Mutating a nanobody against a bacterial dihydrodipicolinate synthase family protein

The starting design is a 126-residue nanobody whose binding loops, chiefly CDR1 and CDR3, rest on a mostly helical face of a bacterial dihydrodipicolinate synthase family protein. Every structure and binding outcome here is computed, and none is measured.

Target sequence: MLTGLSAFPLTPVTEYGIEARAYIELIKRLVDAGVDSIGALGSTGSYMYLNRLERAQAARLAVEHASGIPVMVGISALSTRDVLLHAEDAQEAGVDAVLLSPVSYQKSQR

Starting binder: QVQLQESGGGLVQPGSSLRLSCAASGFPFRLYNMHWVRQAPGKGPEWVSIIIARDGSTNYATSVKGRFSISRDNPSKTLYLQMNSLRPEDSAVYYCARGLNFYRSDSYSDDDLDYRGQGTQVTVSS

In silico complex, binder last:
Amino acid sequence: MLTGLSAFPLTPVTEYGIEARAYIELIKRLVDAGVDSIGALGSTGSYMYLNRLERAQAARLAVEHASGIPVMVGISALSTRDVLLHAEDAQEAGVDAVLLSPVSYQKSQR
Amino acid sequence: QVQLQESGGGLVQPGSSLRLSCAASGFPFRLYNMHWVRQAPGKGPEWVSIIIARDGSTNYATSVKGRFSISRDNPSKTLYLQMNSLRPEDSAVYYCARGLNFYRSDSYSDDDLDYRGQGTQVTVSS
Repeated sequence: MLTGLSAFPLTPVTEYGIEARAYIELIKRLVDAGVDSIGALGSTGSYMYLNRLERAQAARLAVEHASGIPVMVGISALSTRDVLLHAEDAQEAGVDAVLLSPVSYQKSQR
Repeated sequence: QVQLQESGGGLVQPGSSLRLSCAASGFPFRLYNMHWVRQAPGKGPEWVSIIIARDGSTNYATSVKGRFSISRDNPSKTLYLQMNSLRPEDSAVYYCARGLNFYRSDSYSDDDLDYRGQGTQVTVSS
């Protein structure tokens, strides 16, 4: 898990939420390619415009379709409270690890 | 493993009410759209209703609108279908099903249904 190739596919979204079929297809392609781990919501652009439920859905889709390949999920947010809520959701979704990255340059946006 | 188990069906007279339940396990229930689908003997499956995970909004097939009410209880991981003013044409096996397509503006019936239960029989006889 801590070694090998990690892949961070973008989360396909529309104005109505996650495009689940497209995301599942991306996950399946990574499984078929033999990656050692999959990262969900790993970039600011992937999670900035998703609400809490949508982020949890993305994490769950990745776990459910990863065929046992370890999944890690980004839980970064502007507040510690929100980071902890995302961590709770990641645990419920069944991810193997969480990622915390800086978001301080976005303090004026919500 | 995803499991869905329906209950509450039975034999009733026209005009009666029934409440179906679906117990979900093996997945984070609150994240998913949930549906009811029914199948009468010798016919293909007919979509009945959806409840959207995102906002709890609901929609119904024209044939049941105004008579049926879908609801969910996320803490108990249970989906419900309240069926009022039952008619003989409502007779079918009713399945609860899990949807993958999170809310779309054009049709709730386009949601991909990836799991369903074994069903519960509803029979409305005059």

Numbering is sequential along each chain rather than by an antibody scheme, and residues belong to the binder unless marked as the target's. In CDR1, Pro28, Leu31 and Tyr32 gather around target Arg60, while Arg30 forms salt bridges with target Asp89 and Glu92. In CDR3, Phe102 lies against target Gln57 and Leu61, and Arg98, Arg104 and Asp112 pair with target Glu64, Glu19 and Arg21, respectively. This design is the first baseline, the running best on which each mutant is built and against which it is judged.

Q: Will the target be bound less tightly with leucine in place of Pro28 and glutamate in place of Asp110?

A: Yes, far less tightly, by prediction. Pro28 rests against target Arg60 and Glu92 in the baseline, whereas Asp110 has no lasting contact. The mutant cannot be placed reliably on the target. Losing the rigid proline may unsettle CDR1, but the mutations are not tested separately.

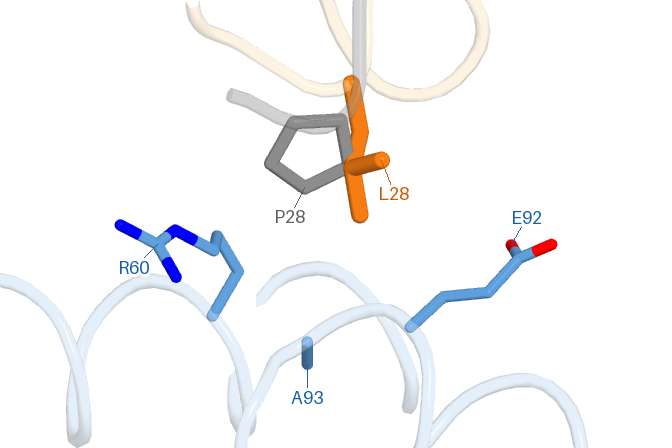
Leucine in place of Pro28 near target Arg60, Glu92 and Ala93, with the old side chain gray, the new one orange and target residues blue. The close-ups each come from a single predicted structure, whose polar contacts are dashed; the text goes by what most predictions agree on, which may be fewer bonds.

Q: What is the likely effect of valine in place of Leu31?

A: Likely no real change, so the baseline stands. Leucine touches target Ala56 and Arg60; the shorter valine touches target Leu53 and Gln57 instead, keeping the backbone hydrogen bond to the latter. One patch of packing seems to be traded for a comparable one.

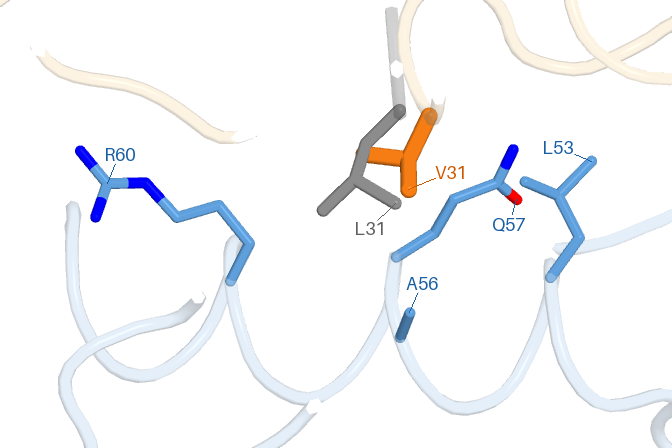
Valine in place of Leu31, with target Leu53, Ala56, Gln57 and Arg60.

Q: With glycine in place of Phe27, does the binder still hold onto the target as well as before?

A: No, it is predicted to hold on less well. Phe27 only grazes target Arg60, so direct contact hardly explains the loss, and the mutant's placement is uncertain. Exchanging an aromatic ring for flexible glycine may remove internal support for CDR1.

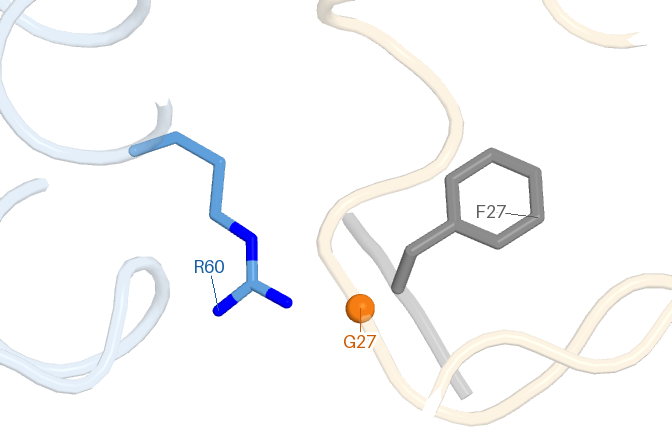
Glycine in place of Phe27, with target Arg60.

Q: Will binding be weaker with arginine in place of Phe102 and methionine in place of Arg104?

A: Yes, it is predicted to be much weaker, with no dependable bound arrangement. The mutations remove both the ring lying on target Gln57 and Leu61 and the charge paired with target Glu19. Arginine is plausibly a poor neighbor for a nonpolar leucine, though either change could contribute.

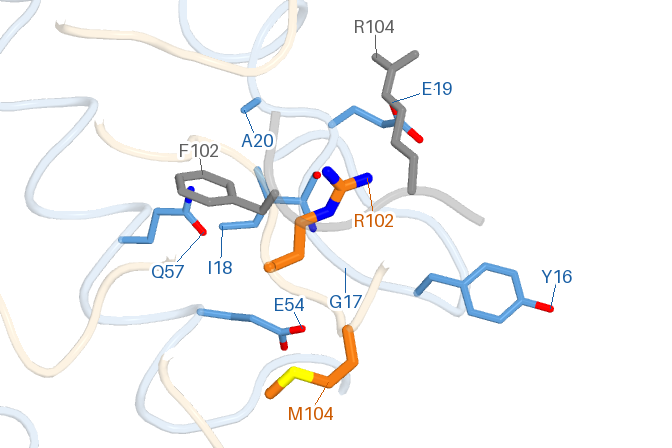
Arginine in place of Phe102 and methionine in place of Arg104, with target residues including Tyr16, Glu19 and Gln57.

Q: What is the likely effect of glutamine in place of Arg98 and tryptophan in place of Phe102?

A: Likely a large loss in binding. Neutral glutamine cannot reproduce the salt bridge to target Glu64, and tryptophan may be too bulky for the spot beside target Gln57 and Leu61. With both changed and no trustworthy model of the complex, the blame cannot be divided.

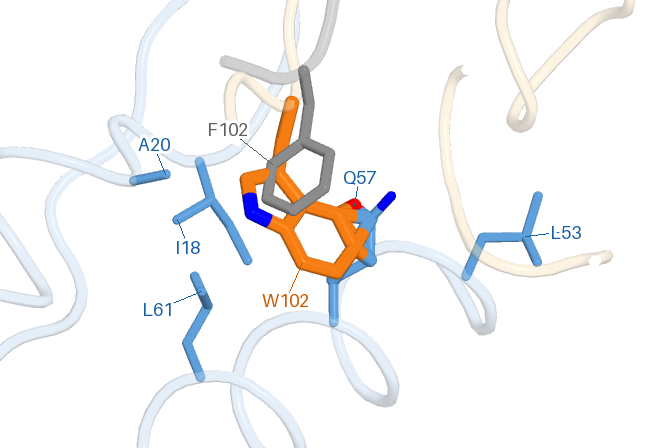
Tryptophan in place of Phe102, with target residues including Ala20, Gln57 and Leu61.

Q: Does a mutant with threonine in place of Asn101 and aspartate in place of Arg104 hold on as well as the baseline?

A: No, its predicted hold is far poorer. Asn101 only brushes target Ala20 and Arg21, while Arg104 pairs with target Glu19, which aspartate could repel. The mutant finds no convincing position, so the cost could come from either mutation or from their combination.

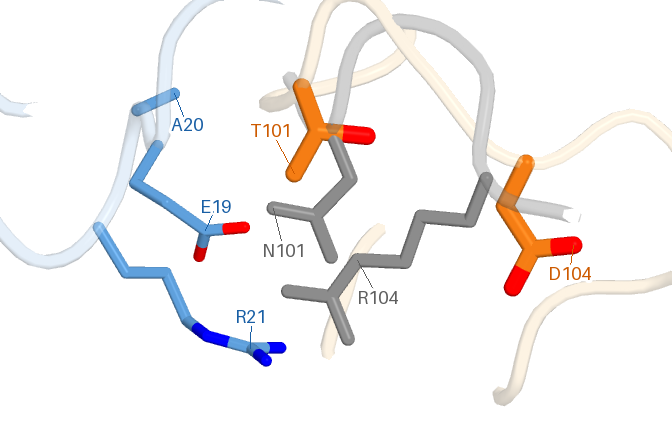
Threonine in place of Asn101 and aspartate in place of Arg104, laid onto the earlier design's pose beside target Glu19, Ala20 and Arg21.

Q: Will the target be bound less tightly with isoleucine in place of Leu31?

A: No, more tightly according to the prediction, and this mutant becomes the baseline. Isoleucine keeps leucine's contacts with target Ala56 and Arg60 and the backbone hydrogen bond to target Gln57, and adds packing against target Leu53 and Gln57. Branched like valine but a carbon larger, it appears to fit this helix better than either alternative. Nearby, Gly26 gains a backbone hydrogen bond to target Arg60, although Arg98 now lies close to that same positive charge.

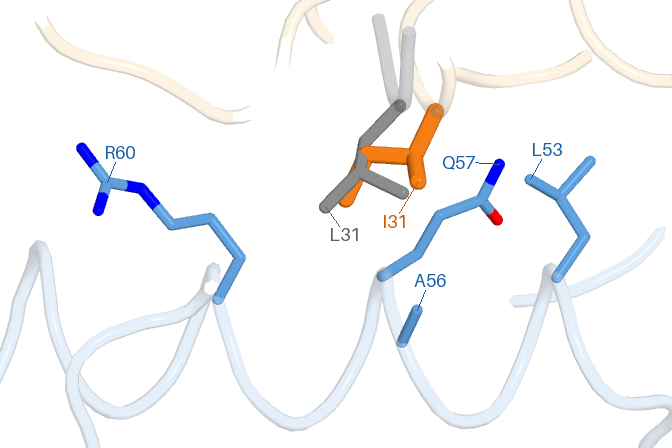
Isoleucine in place of Leu31, with target Leu53, Ala56, Gln57 and Arg60.

Q: What is the likely effect of threonine in place of Arg98 and leucine in place of Phe102?

A: Likely a steep drop in binding, and the binder has no clear seat on the target. Threonine removes the charge near target Arg60 but also the salt bridge to target Glu64, while leucine replaces the flat ring against target Gln57. Either loss may outweigh any relief from repulsion.

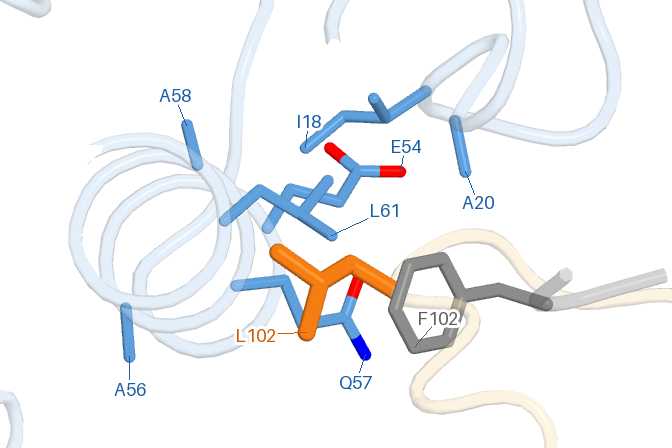
Leucine in place of Phe102, laid onto the earlier design's pose among target residues including Ala20, Gln57 and Leu61.

Q: With serine in place of Arg54 and aspartate in place of Arg104, does the binder hold on as well as before?

A: Yes, and it is predicted to do even better, so both mutations are carried forward. In CDR2, Arg54 leans on target Leu53, which serine scarcely reaches. Arg104 has already lost its steady salt bridge in this baseline, and aspartate makes no lasting contact either. The contacts do not explain the gain, but aspartate at 104 is evidently acceptable in this setting.

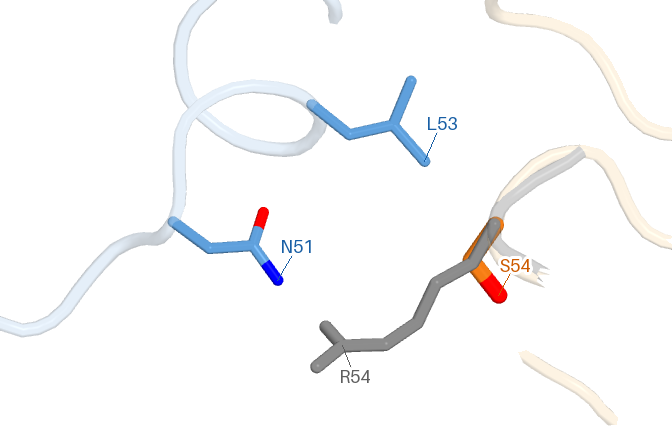
Serine in place of Arg54, with target Asn51 and Leu53.

Q: Will binding be weaker with glutamate in place of Asn101 and asparagine in place of Ser107?

A: No, it is predicted to be stronger, and both mutations join the baseline. Where Asn101 merely skims target Ala20, glutamate nestles against target Ala20 and Arg21, hydrogen bonds to their backbone and forms a salt bridge with the arginine. These residues begin a helix, where exposed backbone NH groups welcome a negative charge. Position 107 has no steady contact before or after, so glutamate is the likelier cause, though this pair alone cannot show it.

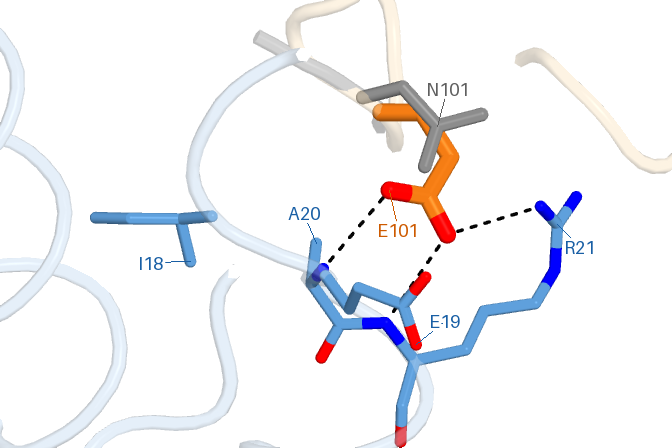
Glutamate in place of Asn101, with target Ile18, Glu19, Ala20 and Arg21.

Q: What is the likely effect of proline in place of Asp106?

A: Likely no real change, and the mutation is not kept. Neither residue consistently touches the target, and the loop seems to tolerate both the lost charge and the stiffer backbone.

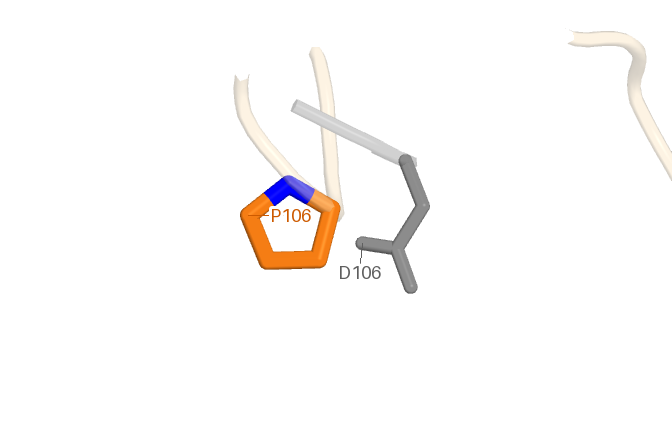
Proline in place of Asp106, with no target residue near enough to draw.

Q: Does a mutant with phenylalanine in place of Ser54 keep its hold as well as the baseline?

A: No, it is expected to hold on less well, so serine stays. The ring restores packing against target Leu53, which serine hardly touches, yet added contact need not help. Since arginine also packs there and is absent from the improved baseline, bulk at this position may hinder the fit elsewhere.

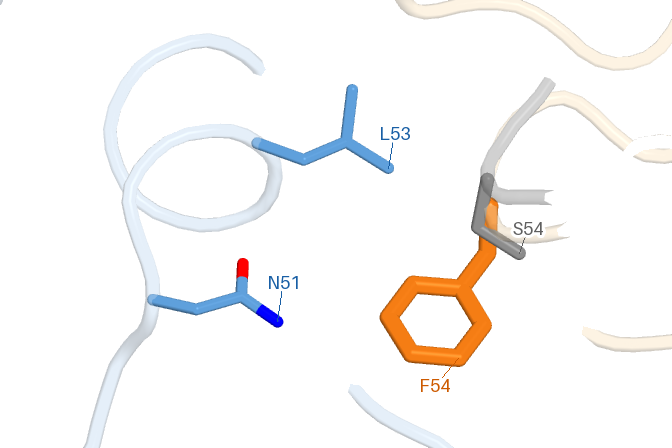
Phenylalanine in place of Ser54, with target Asn51 and Leu53.

Q: Will the target be bound less tightly with serine in place of Phe102?

A: Yes, far less tightly in the model. The ring covers target Ala20, Gln57 and Leu61, whereas serine only just reaches the alanine. Neighbors suffer too: Glu101 loses its packing and hydrogen bond with target Ala20, and Leu100 leaves target Arg21. New contact between Tyr103 and target Glu19 does not compensate. This single mutation suggests that the ring anchors the surrounding stretch of CDR3.

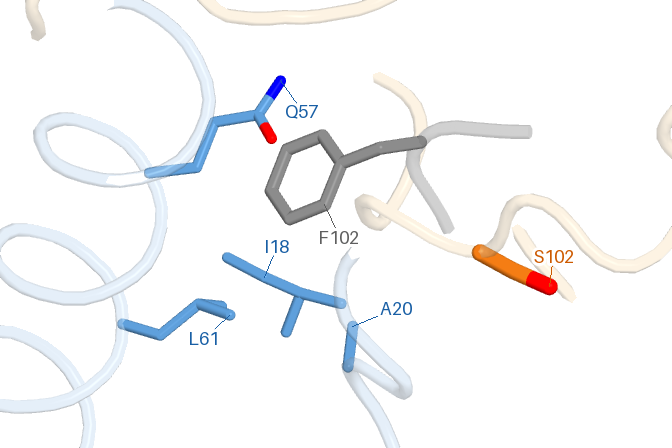
Serine in place of Phe102, with target Ile18, Ala20, Gln57 and Leu61.

Q: What is the likely effect of phenylalanine in place of Arg98 and valine in place of Leu100?

A: Likely a severe loss in binding, with no reliable complex to inspect. Phenylalanine cannot form the salt bridge to target Glu64, and valine may fall short of target Arg21, which Leu100 touches. Arg98 again looks important, but each replacement comes with another mutation, so that remains an inference.

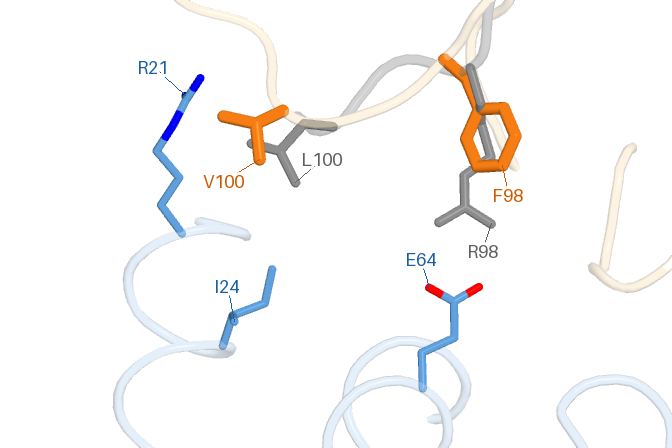
Phenylalanine in place of Arg98 and valine in place of Leu100, laid onto the earlier design's pose beside target Arg21, Ile24 and Glu64.

Q: With threonine in place of Glu101, does the binder still hold on as well?

A: No, its computed hold is weaker. Short, neutral threonine only grazes target Ala20, giving up the backbone hydrogen bonds, the packing and the salt bridge to target Arg21. Leu100 also loses contact with that arginine. This isolates the value of glutamate, which probably lies in its reach and charge.

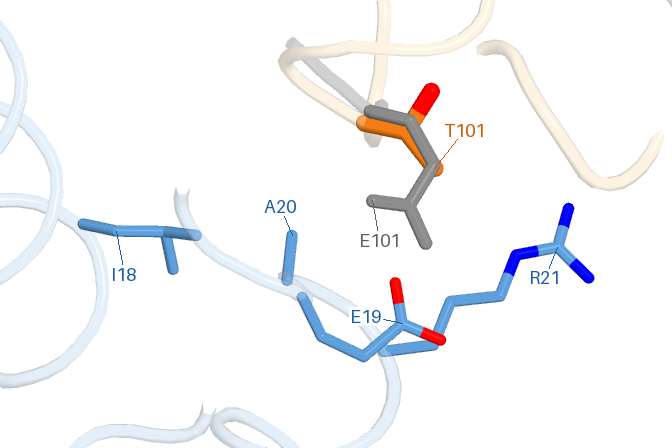
Threonine in place of Glu101, with target Ile18, Glu19, Ala20 and Arg21.

Q: Will binding be weaker with asparagine in place of Glu101 and arginine in place of Asp104?

A: Yes, weaker binding is predicted, and the baseline stands. Asparagine makes only faint contact with target Ala20 and Arg21, and Asp112 loses its salt bridge to that arginine. Position 104 has no steady partner either way, so losing glutamate is the more plausible cause.

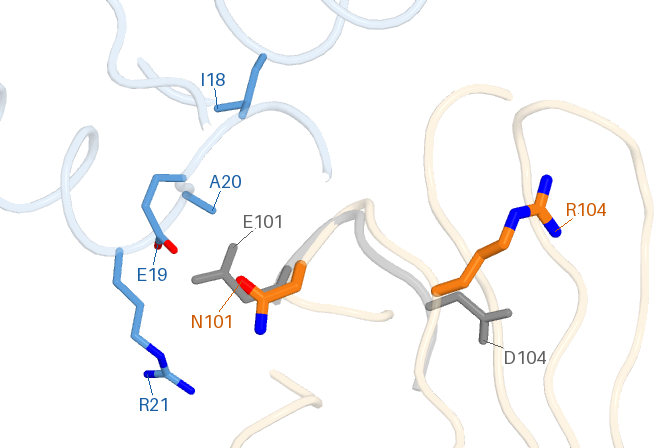
Asparagine in place of Glu101 and arginine in place of Asp104, with target Ile18, Glu19, Ala20 and Arg21.

The best design overall carries Ile31, Ser54, Glu101, Asp104 and Asn107. It is predicted to bind far better than the starting design, with moderate confidence in the modelled interface.

Final binder: QVQLQESGGGLVQPGSSLRLSCAASGFPFRIYNMHWVRQAPGKGPEWVSIIIASDGSTNYATSVKGRFSISRDNPSKTLYLQMNSLRPEDSAVYYCARGLEFYDSDNYSDDDLDYRGQGTQVTVSS

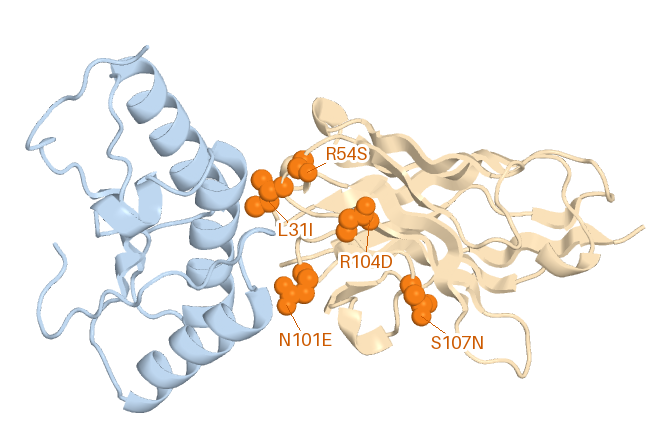
The whole final complex, with the target pale blue, the binder pale orange and side chains that differ from the start shown as orange spheres.

In CDR1, the predictions favor isoleucine at 31, a branched nonpolar side chain that spans the target helix from Leu53 to Arg60. They also favor keeping Phe27 and, less certainly, Pro28. Arg30 pairs with target Asp89 and Glu92, though its contribution is untested.

In CDR3, they favor phenylalanine at 102 against target Ala20, Gln57 and Leu61, and a long acidic side chain at 101 to meet the start of the helix at target Ala20 and Arg21. A positive Arg98 opposite target Glu64 appears worth keeping, as do Leu100 and Asp112 beside target Arg21. Positions 104, 106 and 107 make no steady contact in the final model and seem less demanding. The changes predicted to be best avoided are glycine at 27, a bulky ring at 54, a short neutral side chain at 101 and, above all, loss of the phenylalanine at 102.